# Designing a minibinder for a putative Fis-like DNA-binding protein

The target is a putative Fis-like DNA-binding protein from Gammaproteobacteria.

Target sequence: MDNQISSLSDASPLANGSEGRMPLRFHVQQAVEQYFIELEGETATNLYQTILQEVEKPLLEVVLEQTQGNQSKTALILGLNRGTLRKKMQQYGLM

Starting binder sequence: MSKKKKKKKKKLKKLEKKYKKKAKKARDKLKDFLKYLIKKFFPNDDFPATDEEVDKLGPLLAKLILSSARLQRVQRKLKKV

Co-folded model of the target and the binder:
């Protein structure tokens, strides 16, 4: 079986004529790639939870503030069931 | 503790302070921007951020990801010194 990585370059290099603005997903990918370069082969640990918690906590805080603590409305806005929301709030010390 | 270990620990503590500061700044900026976006669009239960507004999320999140990952790495190394 061939272990070579195939090139995935498809029409992706549209020269971005909109002053170099890039989508959110590109910035996330670039940040993670930069971190792996800095590791120089060292094993990354806890990266998933590190990134997830940095995004989830402020998102929950802001939506909870906007709904004045209404958990049902917060869950609806976030697209989470109430049990999941309560577990995340407990994890982040928001209850 | 040997001189070599003390010097390594001091260097790591300096890096920890640097990355804590960067992570806090990035976190605060992200939270403030999220407040702006949600207040702007919230009454409609719709979140149609403009392309320009979405673009502003990218750099903020990238800085937070990098500073937090770097901080966690330094803290892991400090536990081993």
């Amino acid at each position: 079986m061939d272990n070579q990585i195939s090139s995935l370059s498809d029409a992706s290099p549209l020269a971005n004529g909109s002053e170099g603005r890039m989508p959110l997903r590109f910035h996330v990918q670039q940040a993670v790639e930069q971190y792996f370069i800095e590791l120089e082969g060292e094993t990354a640990t806890n990266l998933y939870q590190t990134i997830l918690q940095e995004v989830e906590k402020p998102l929950l805080e802001v939506v909870l503030e906007q709904t004045q603590g209404n958990q049902s409305k917060t869950a609806l806005i976030l697209g989470l069931n109430r049990g999941t929301l309560r577990k995340k709030m407990q994890q982040y010390g928001l209850m | 503790m040997s001189k070599k270990k003390k010097k390594k620990k001091k260097k790591l503590k300096k890096l920890e302070k640097k990355y804590k500061k960067k992570a806090k700044k990035a976190r605060d900026k992200l939270k403030d921007f999220l407040k702006y976006l949600i207040k702007k669009f919230f009454p409609n239960d719709d979140f149609p951020a403009t392309d320009e507004e979405v673009d502003k999320l990218g750099p903020l999140l990238a800085k937070l990801i990098l500073s937090s990952a770097r901080l966690q790495r330094v803290q892991r190394k400090l536990k081993k010194v």

All structures and outcomes here are computed predictions, and none has been tested experimentally.

## Trial 1: F42Y

The starting binder is the first baseline. Its F42, in helix 1, rests against target Q66 and I77. Is predicted binding diminished in the F42Y variant?

Result: No, it is essentially undiminished, and the baseline stays. Tyrosine keeps those contacts and reaches target T67. The retained ring probably does the same job, with little gained from the hydroxyl.

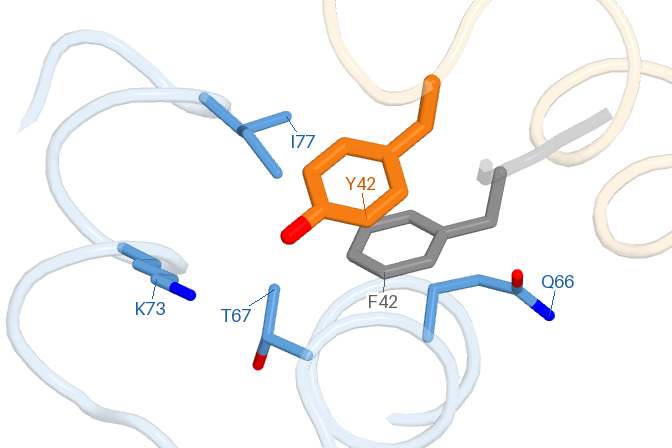
F42Y, with the old side chain in gray, the new one in orange, and target Q66, T67, K73 and I77 in blue. In every panel, a dashed line is a polar contact in that particular model; some don't hold up in repeat predictions, and the text doesn't count them.

## Trial 2: K39E, E52D, R76G

Binder K39 grazes target Q66, binder E52 grazes target R21, and binder R76 hydrogen-bonds to target T45. Do K39E, E52D and R76G render the binder less effective in the model?

Result: Yes, less effective. E39 hydrogen-bonds to target Q66 and D52 pairs with target R21, but G76 loses the bond to target T45. Binder L61, I65 and L66 also lose some packing, which may outweigh the polar gains.

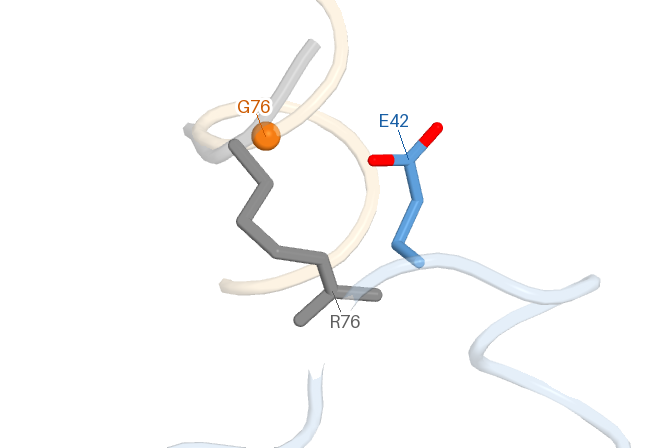
R76G near target E42, with the old binder laid onto the new pose.

## Trial 3: K35R, L61G, L66E

Binder K35 lies on target V62 and pairs with target E65. In helix 2, binder L61 contacts target L24 and V28, and binder L66 contacts target A31, Q34 and Y35. How does the K35R/L61G/L66E variant compare with the baseline in predicted affinity?

Result: It falls far short, with no reliable bound arrangement. Removing two leucines from a largely nonpolar surface is a plausible cause.

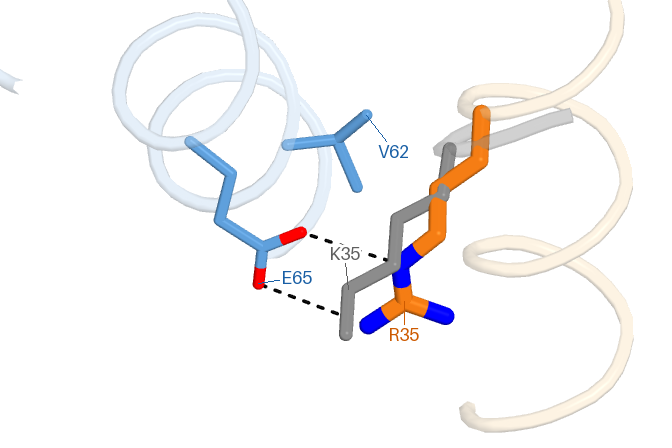
K35R beside target V62 and E65.

## Trial 4: E52T

Binder E52, early in helix 2, only brushes target R21. Does E52T disrupt the modelled association?

Result: No, association is about the same, and the baseline stays. Threonine also just brushes target R21, suggesting that the charge here contributes little.

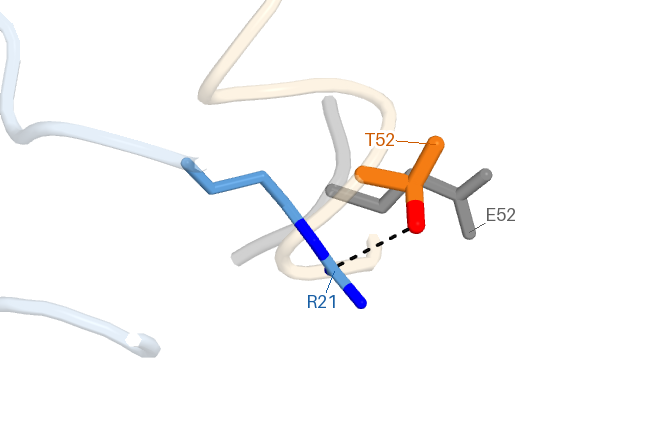
E52T beside target R21.

## Trial 5: K31N, L34E, K35M

In helix 1, binder K31, L34 and K35 cover target P58 and V62, while the lysines pair with target E61 and E65. Do K31N, L34E and K35M compromise predicted binding?

Result: Yes, severely. The binder shifts, both salt bridges vanish, and E34 lies against target P58. Lost charge pairing and an acid on a nonpolar patch could both contribute.

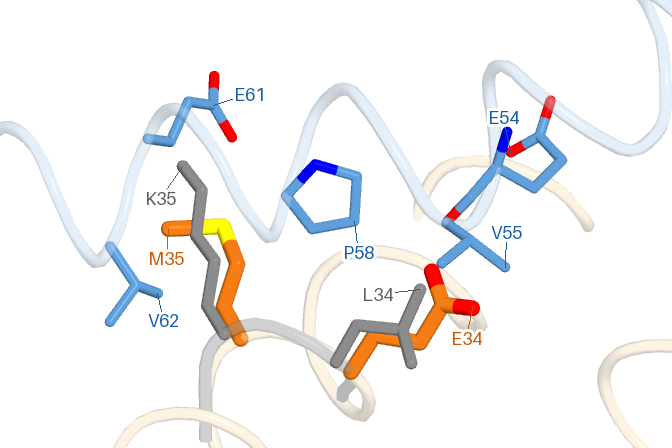
L34E and K35M near target P58, E61 and V62, with the old binder laid onto the new pose.

## Trial 6: D55E, R73E, R76Y

Binder D55 skims target R21, M22 and P23. Binder R73 contacts target L39 and pairs with target E42, while binder R76 hydrogen-bonds to target T45. Is predicted binding diminished in the D55E/R73E/R76Y variant?

Result: Yes, diminished. E55 rests on target R21, and Y76 meets target T45 without the hydrogen bond. E73 puts a negative charge beside target E42, probably turning attraction into repulsion.

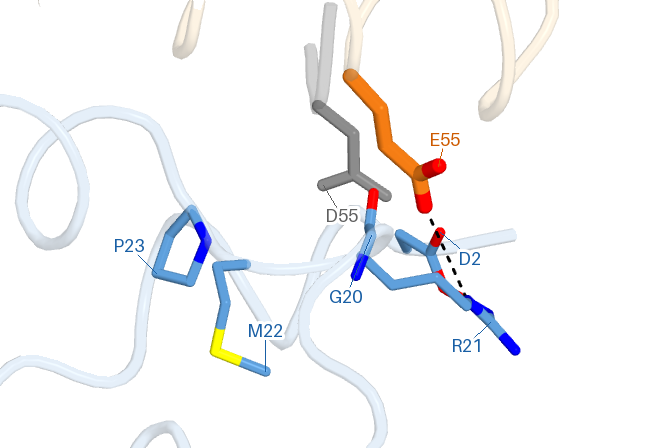
D55E near target G20, R21, M22 and P23.

## Trial 7: G58L, S68H, R76L

Binder G58 lightly touches target L24 and H27. Binder S68 and R76 hydrogen-bond to target E54 and T45, respectively. Do G58L, S68H and R76L render the binder less effective in the model?

Result: Yes, far less effective, with no dependable placement on the target. Bulk at 58 and 68 may crowd the interface, though neither is tested alone.

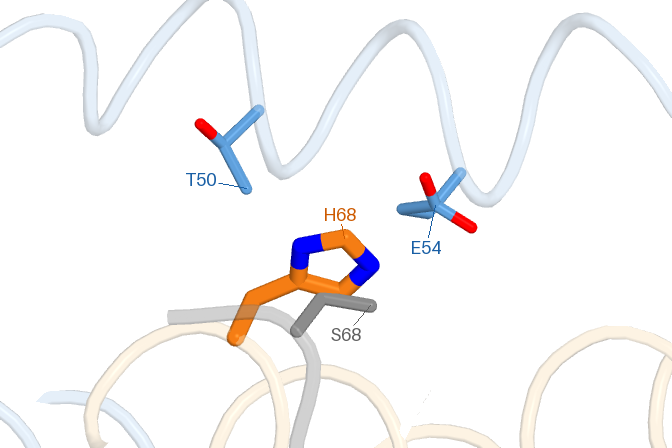
S68H beside target T50 and E54.

## Trial 8: R27Q, K35P, R70Q

Binder R27, K35 and R70 form salt bridges with target E54, E65 and E38, respectively. How does the R27Q/K35P/R70Q variant compare with the baseline in predicted affinity?

Result: It falls far short, and no convincing complex emerges. Each substitution removes a positive partner for a target glutamate, and proline may also distort helix 1.

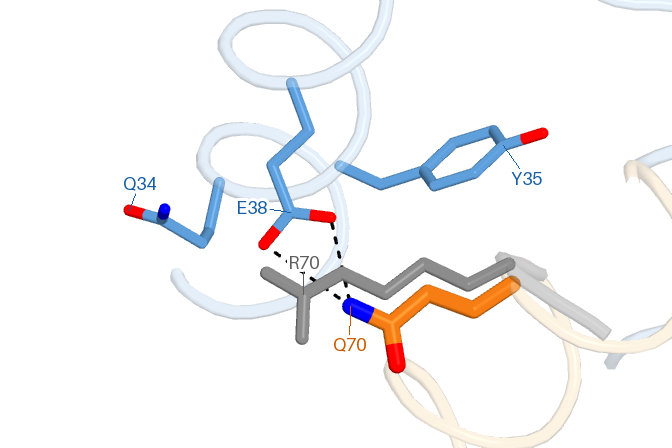
R70Q near target Q34, Y35 and E38.

## Trial 9: R27K, R70A, R73E

Binder R27, R70 and R73 pair with target E54, E38 and E42, respectively. Do R27K, R70A and R73E disrupt the modelled association?

Result: Yes, association is badly disrupted, leaving the binder's position uncertain. Position 27 stays positive, but losing one charge and reversing another probably suits the acidic patch at target E38 and E42 poorly.

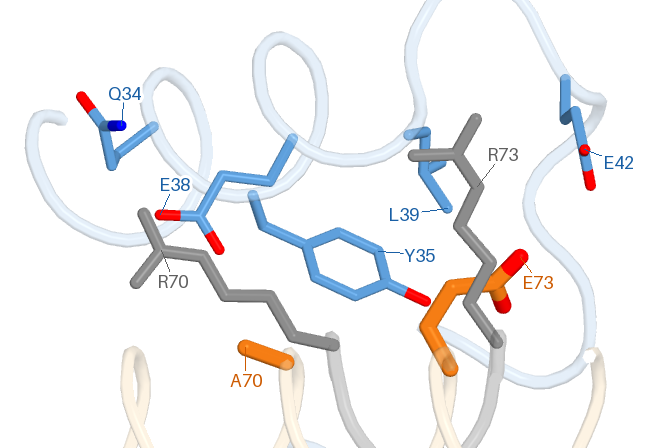
R73E and R70A near target Y35, E38, L39 and E42.

## Trial 10: K31R, A62I, L66M

Binder K31 contacts target P58, E61 and V62. Binder A62 sits against target H27, and binder L66 against target A31, Q34 and Y35. Do K31R, A62I and L66M compromise predicted binding?

Result: Yes, heavily, and no trustworthy complex is found. K31R and L66M are chemically conservative, so crowding by the branched isoleucine is a reasonable but unproven explanation.

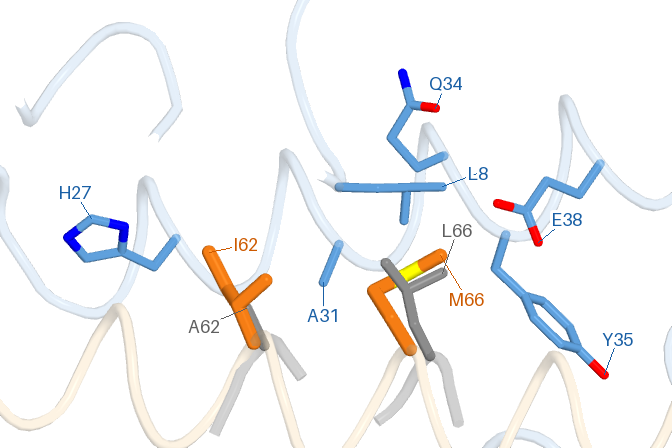
L66M and A62I near target H27, A31, Q34 and Y35.

## Trial 11: A69L

Binder A69, in helix 2, touches target Y35 and hydrogen-bonds to it through the backbone. Is predicted binding diminished in the A69L variant?

Result: No, it is enhanced, and this variant becomes the baseline. Leucine keeps the contacts with target Y35 and extends to target L47, T50 and I51. It appears to fill a largely hydrophobic pocket that alanine is too short to occupy.

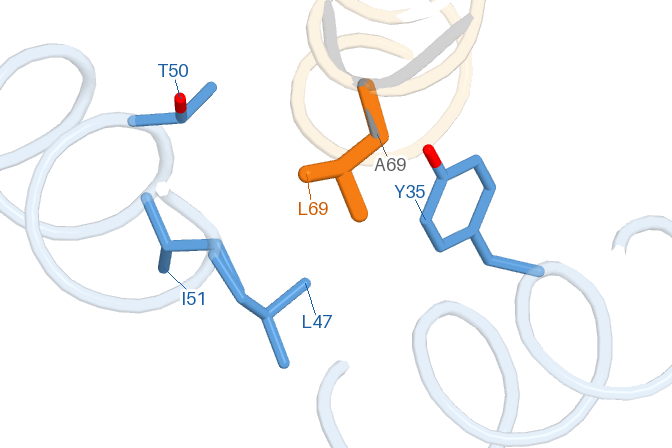
A69L among target Y35, L47, T50 and I51.

## Trial 12: L30R

Binder L30, in helix 1, grazes target E54 and P58. Does L30R render the binder less effective than the A69L baseline in the model?

Result: Yes, less effective. Arginine gains a salt bridge and a hydrogen bond with target E54. However, binder K31 loses its packing against target E61, and binder L69 loses its backbone hydrogen bond. The new pairing may come at the expense of the surrounding fit.

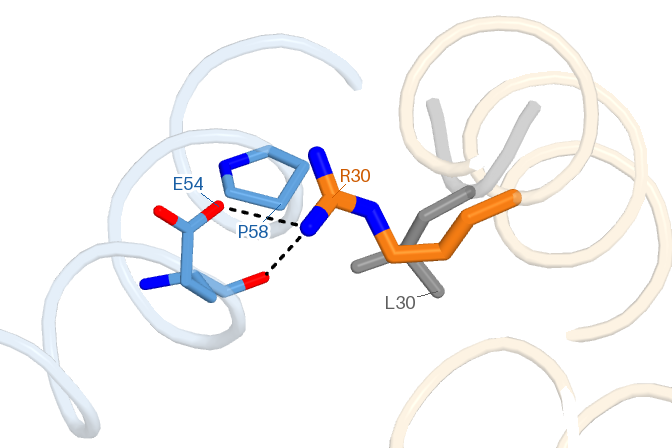
L30R beside target E54 and P58.

## Trial 13: L64R

Binder L64, in helix 2, lies against target E54. How does the L64R variant compare with the baseline in predicted affinity?

Result: It falls far short. R64 pairs with target E54, but binder R27 loses its own bridge to that glutamate, and binder L69 loses its backbone hydrogen bond. The pairing seems merely to change hands, while leucine's nonpolar surface is lost.

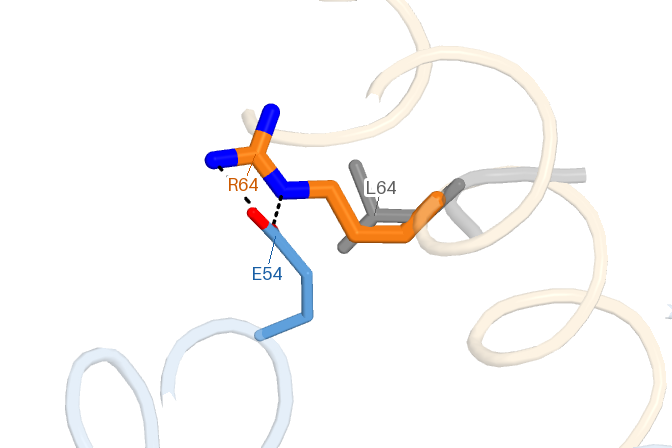
L64R beside target E54.

## Trial 14: Q72L

In the current baseline, binder Q72 hydrogen-bonds to the side chain and backbone of target T45. Does Q72L disrupt the modelled association?

Result: No, association is roughly unaffected, and the baseline stays. Leucine only skims target T45, N46 and T50. The lost bonds apparently add little, perhaps because water can replace them.

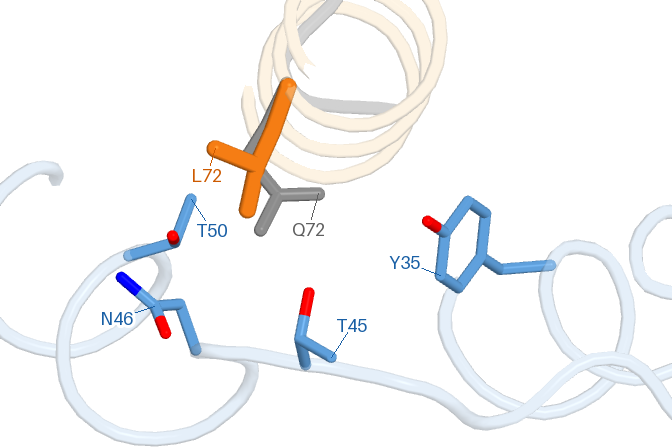
Q72L near target Y35, T45, N46 and T50.

## Trial 15: L34P, D55N, R76A

Binder L34 rests on target P58, and binder D55 on target G20 and R21. Binder R76 now pairs with target E42 as well as bonding to target T45. Do L34P, D55N and R76A compromise predicted binding?

Result: Yes, they compromise it. P34 meets target V62 instead, N55 keeps only target G20, and A76 makes no lasting contact. Binder K31 also loses its bridge to target E61, possibly because proline disturbs helix 1.

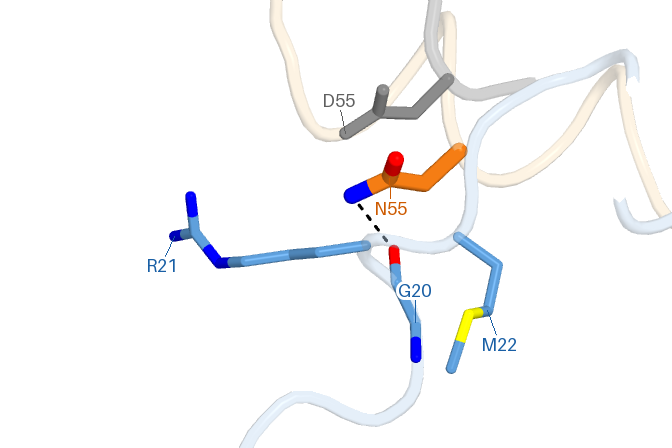
D55N near target G20, R21 and M22.

## Trial 16: L64E

Binder L64 presents a nonpolar side chain to target E54. Is predicted binding diminished in the L64E variant?

Result: Yes, diminished. E64 brings like charges together, and binder I65 loses contact with target A31. Repulsion may contribute, but since arginine also fares poorly, the shared problem is more likely the loss of leucine's packing.

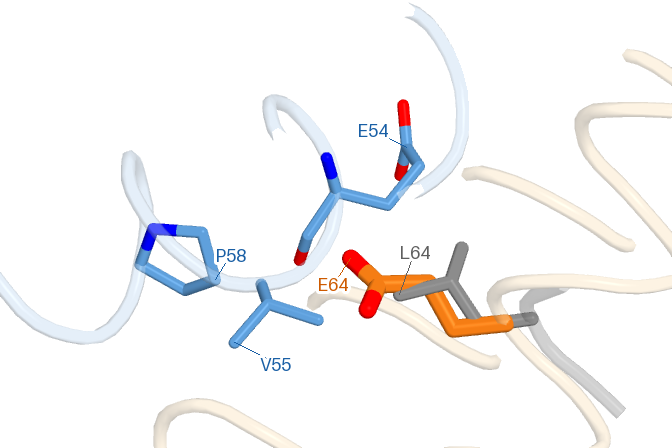
L64E near target E54, V55 and P58.

## Trial 17: F42H, E52A, L64N

Binder F42 contacts target Q66 and I77, binder E52 brushes target R21, and binder L64 rests on target E54. Do F42H, E52A and L64N render the binder less effective in the model?

Result: Yes, less effective. H42 loses target I77, and all three new residues make only glancing contact. The result fits a preference for nonpolar side chains at 42 and 64, without separating their effects.

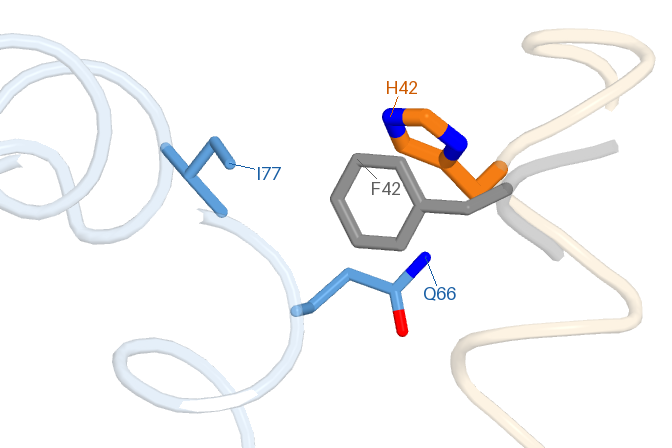
F42H near target Q66 and I77.

## Trial 18: D55G, S68N, R76E

Binder D55 contacts target G20 and R21, binder S68 hydrogen-bonds to target E54, and binder R76 engages target E42 and T45. How does the D55G/S68N/R76E variant compare with the baseline in predicted affinity?

Result: It falls short. N68 keeps the hydrogen bond, but G55 and E76 give up their predecessors' contacts, which is the likelier cost.

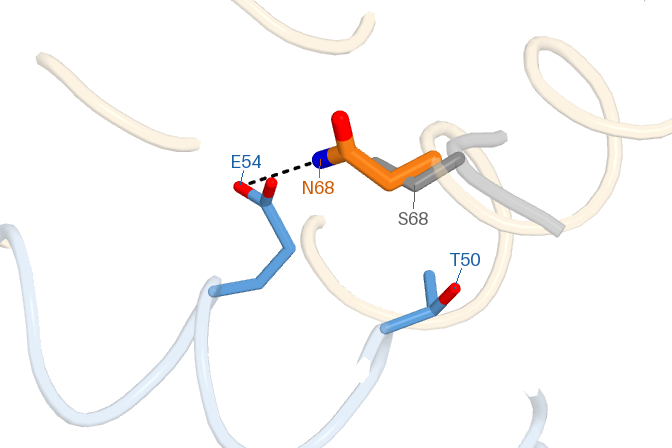
S68N beside target T50 and E54.

## Trial 19: T50P, A62G, S68A

Binder T50, in the loop between the helices, has no lasting target contact. Binder A62 touches target H27, and binder S68 hydrogen-bonds to target E54. Do T50P, A62G and S68A disrupt the modelled association?

Result: No, association is promoted, and this variant becomes the baseline. P50 stays clear of the target, G62 grazes target H27 and A31, and A68 rests on target E54 without the hydrogen bond. Binder L34 moves onto target L59 and V62.

The contacts do not clearly explain the gain. A stiffer loop or a closer fit could help, but no substitution can be credited alone.

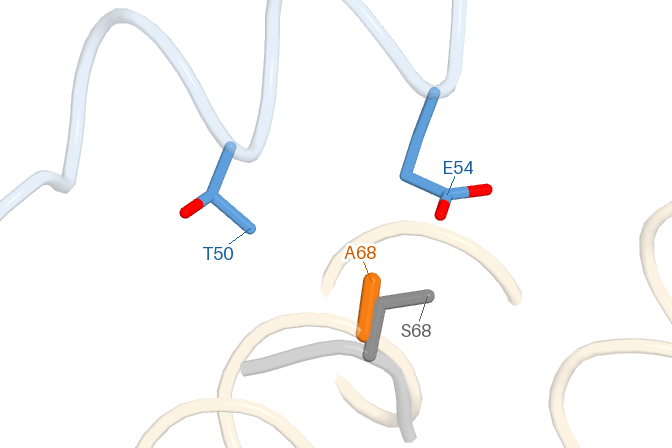
S68A beside target T50 and E54.

## The resulting design

The best design overall carries T50P, A62G, S68A and A69L. It is predicted to bind far better than the starting binder, with a confidently modelled interface.

Final sequence: MSKKKKKKKKKLKKLEKKYKKKAKKARDKLKDFLKYLIKKFFPNDDFPAPDEEVDKLGPLLGKLILSALRLQRVQRKLKKV

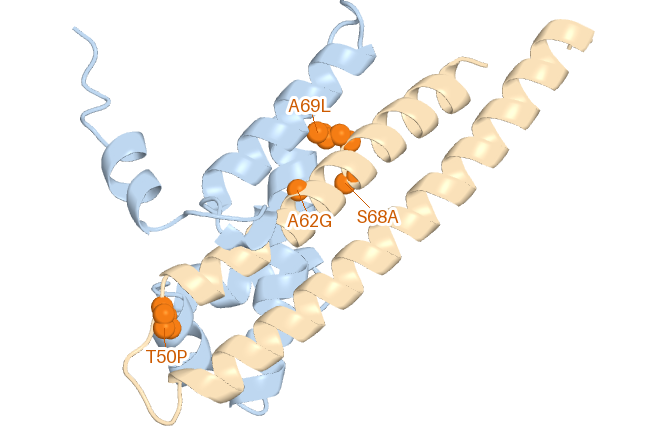
The final complex, with the target in pale blue, the binder in pale orange, and side chains that differ from the start as orange spheres.

## What this target wants from a binder

The predictions favor a hydrophobic face on helix 2. Binder L61, I65 and L66 cover target L24, V28, A31 and Y35. The clearest single-position evidence is for leucine at binder 69, reaching target L47 and I51, and at binder 64, against target E54. Helix 1 adds L34, I38 and an aromatic ring at 42, over target L59, V62, V63 and I77.

Positive residues are favored around this core, though mostly on evidence from combined substitutions. Binder R27, K31 and K35 meet target E54, E61 and E65, while binder R70, R73, R76 and K77 meet target E38 and E42. Small residues appear to suit binder 58, 62 and 68, whereas 52 and 72 tolerate the single substitutions tried.

The predictions argue against acids facing the target's glutamates, prolines within helix 1, and charged or polar replacements for interface leucines, even when these offer a new salt bridge.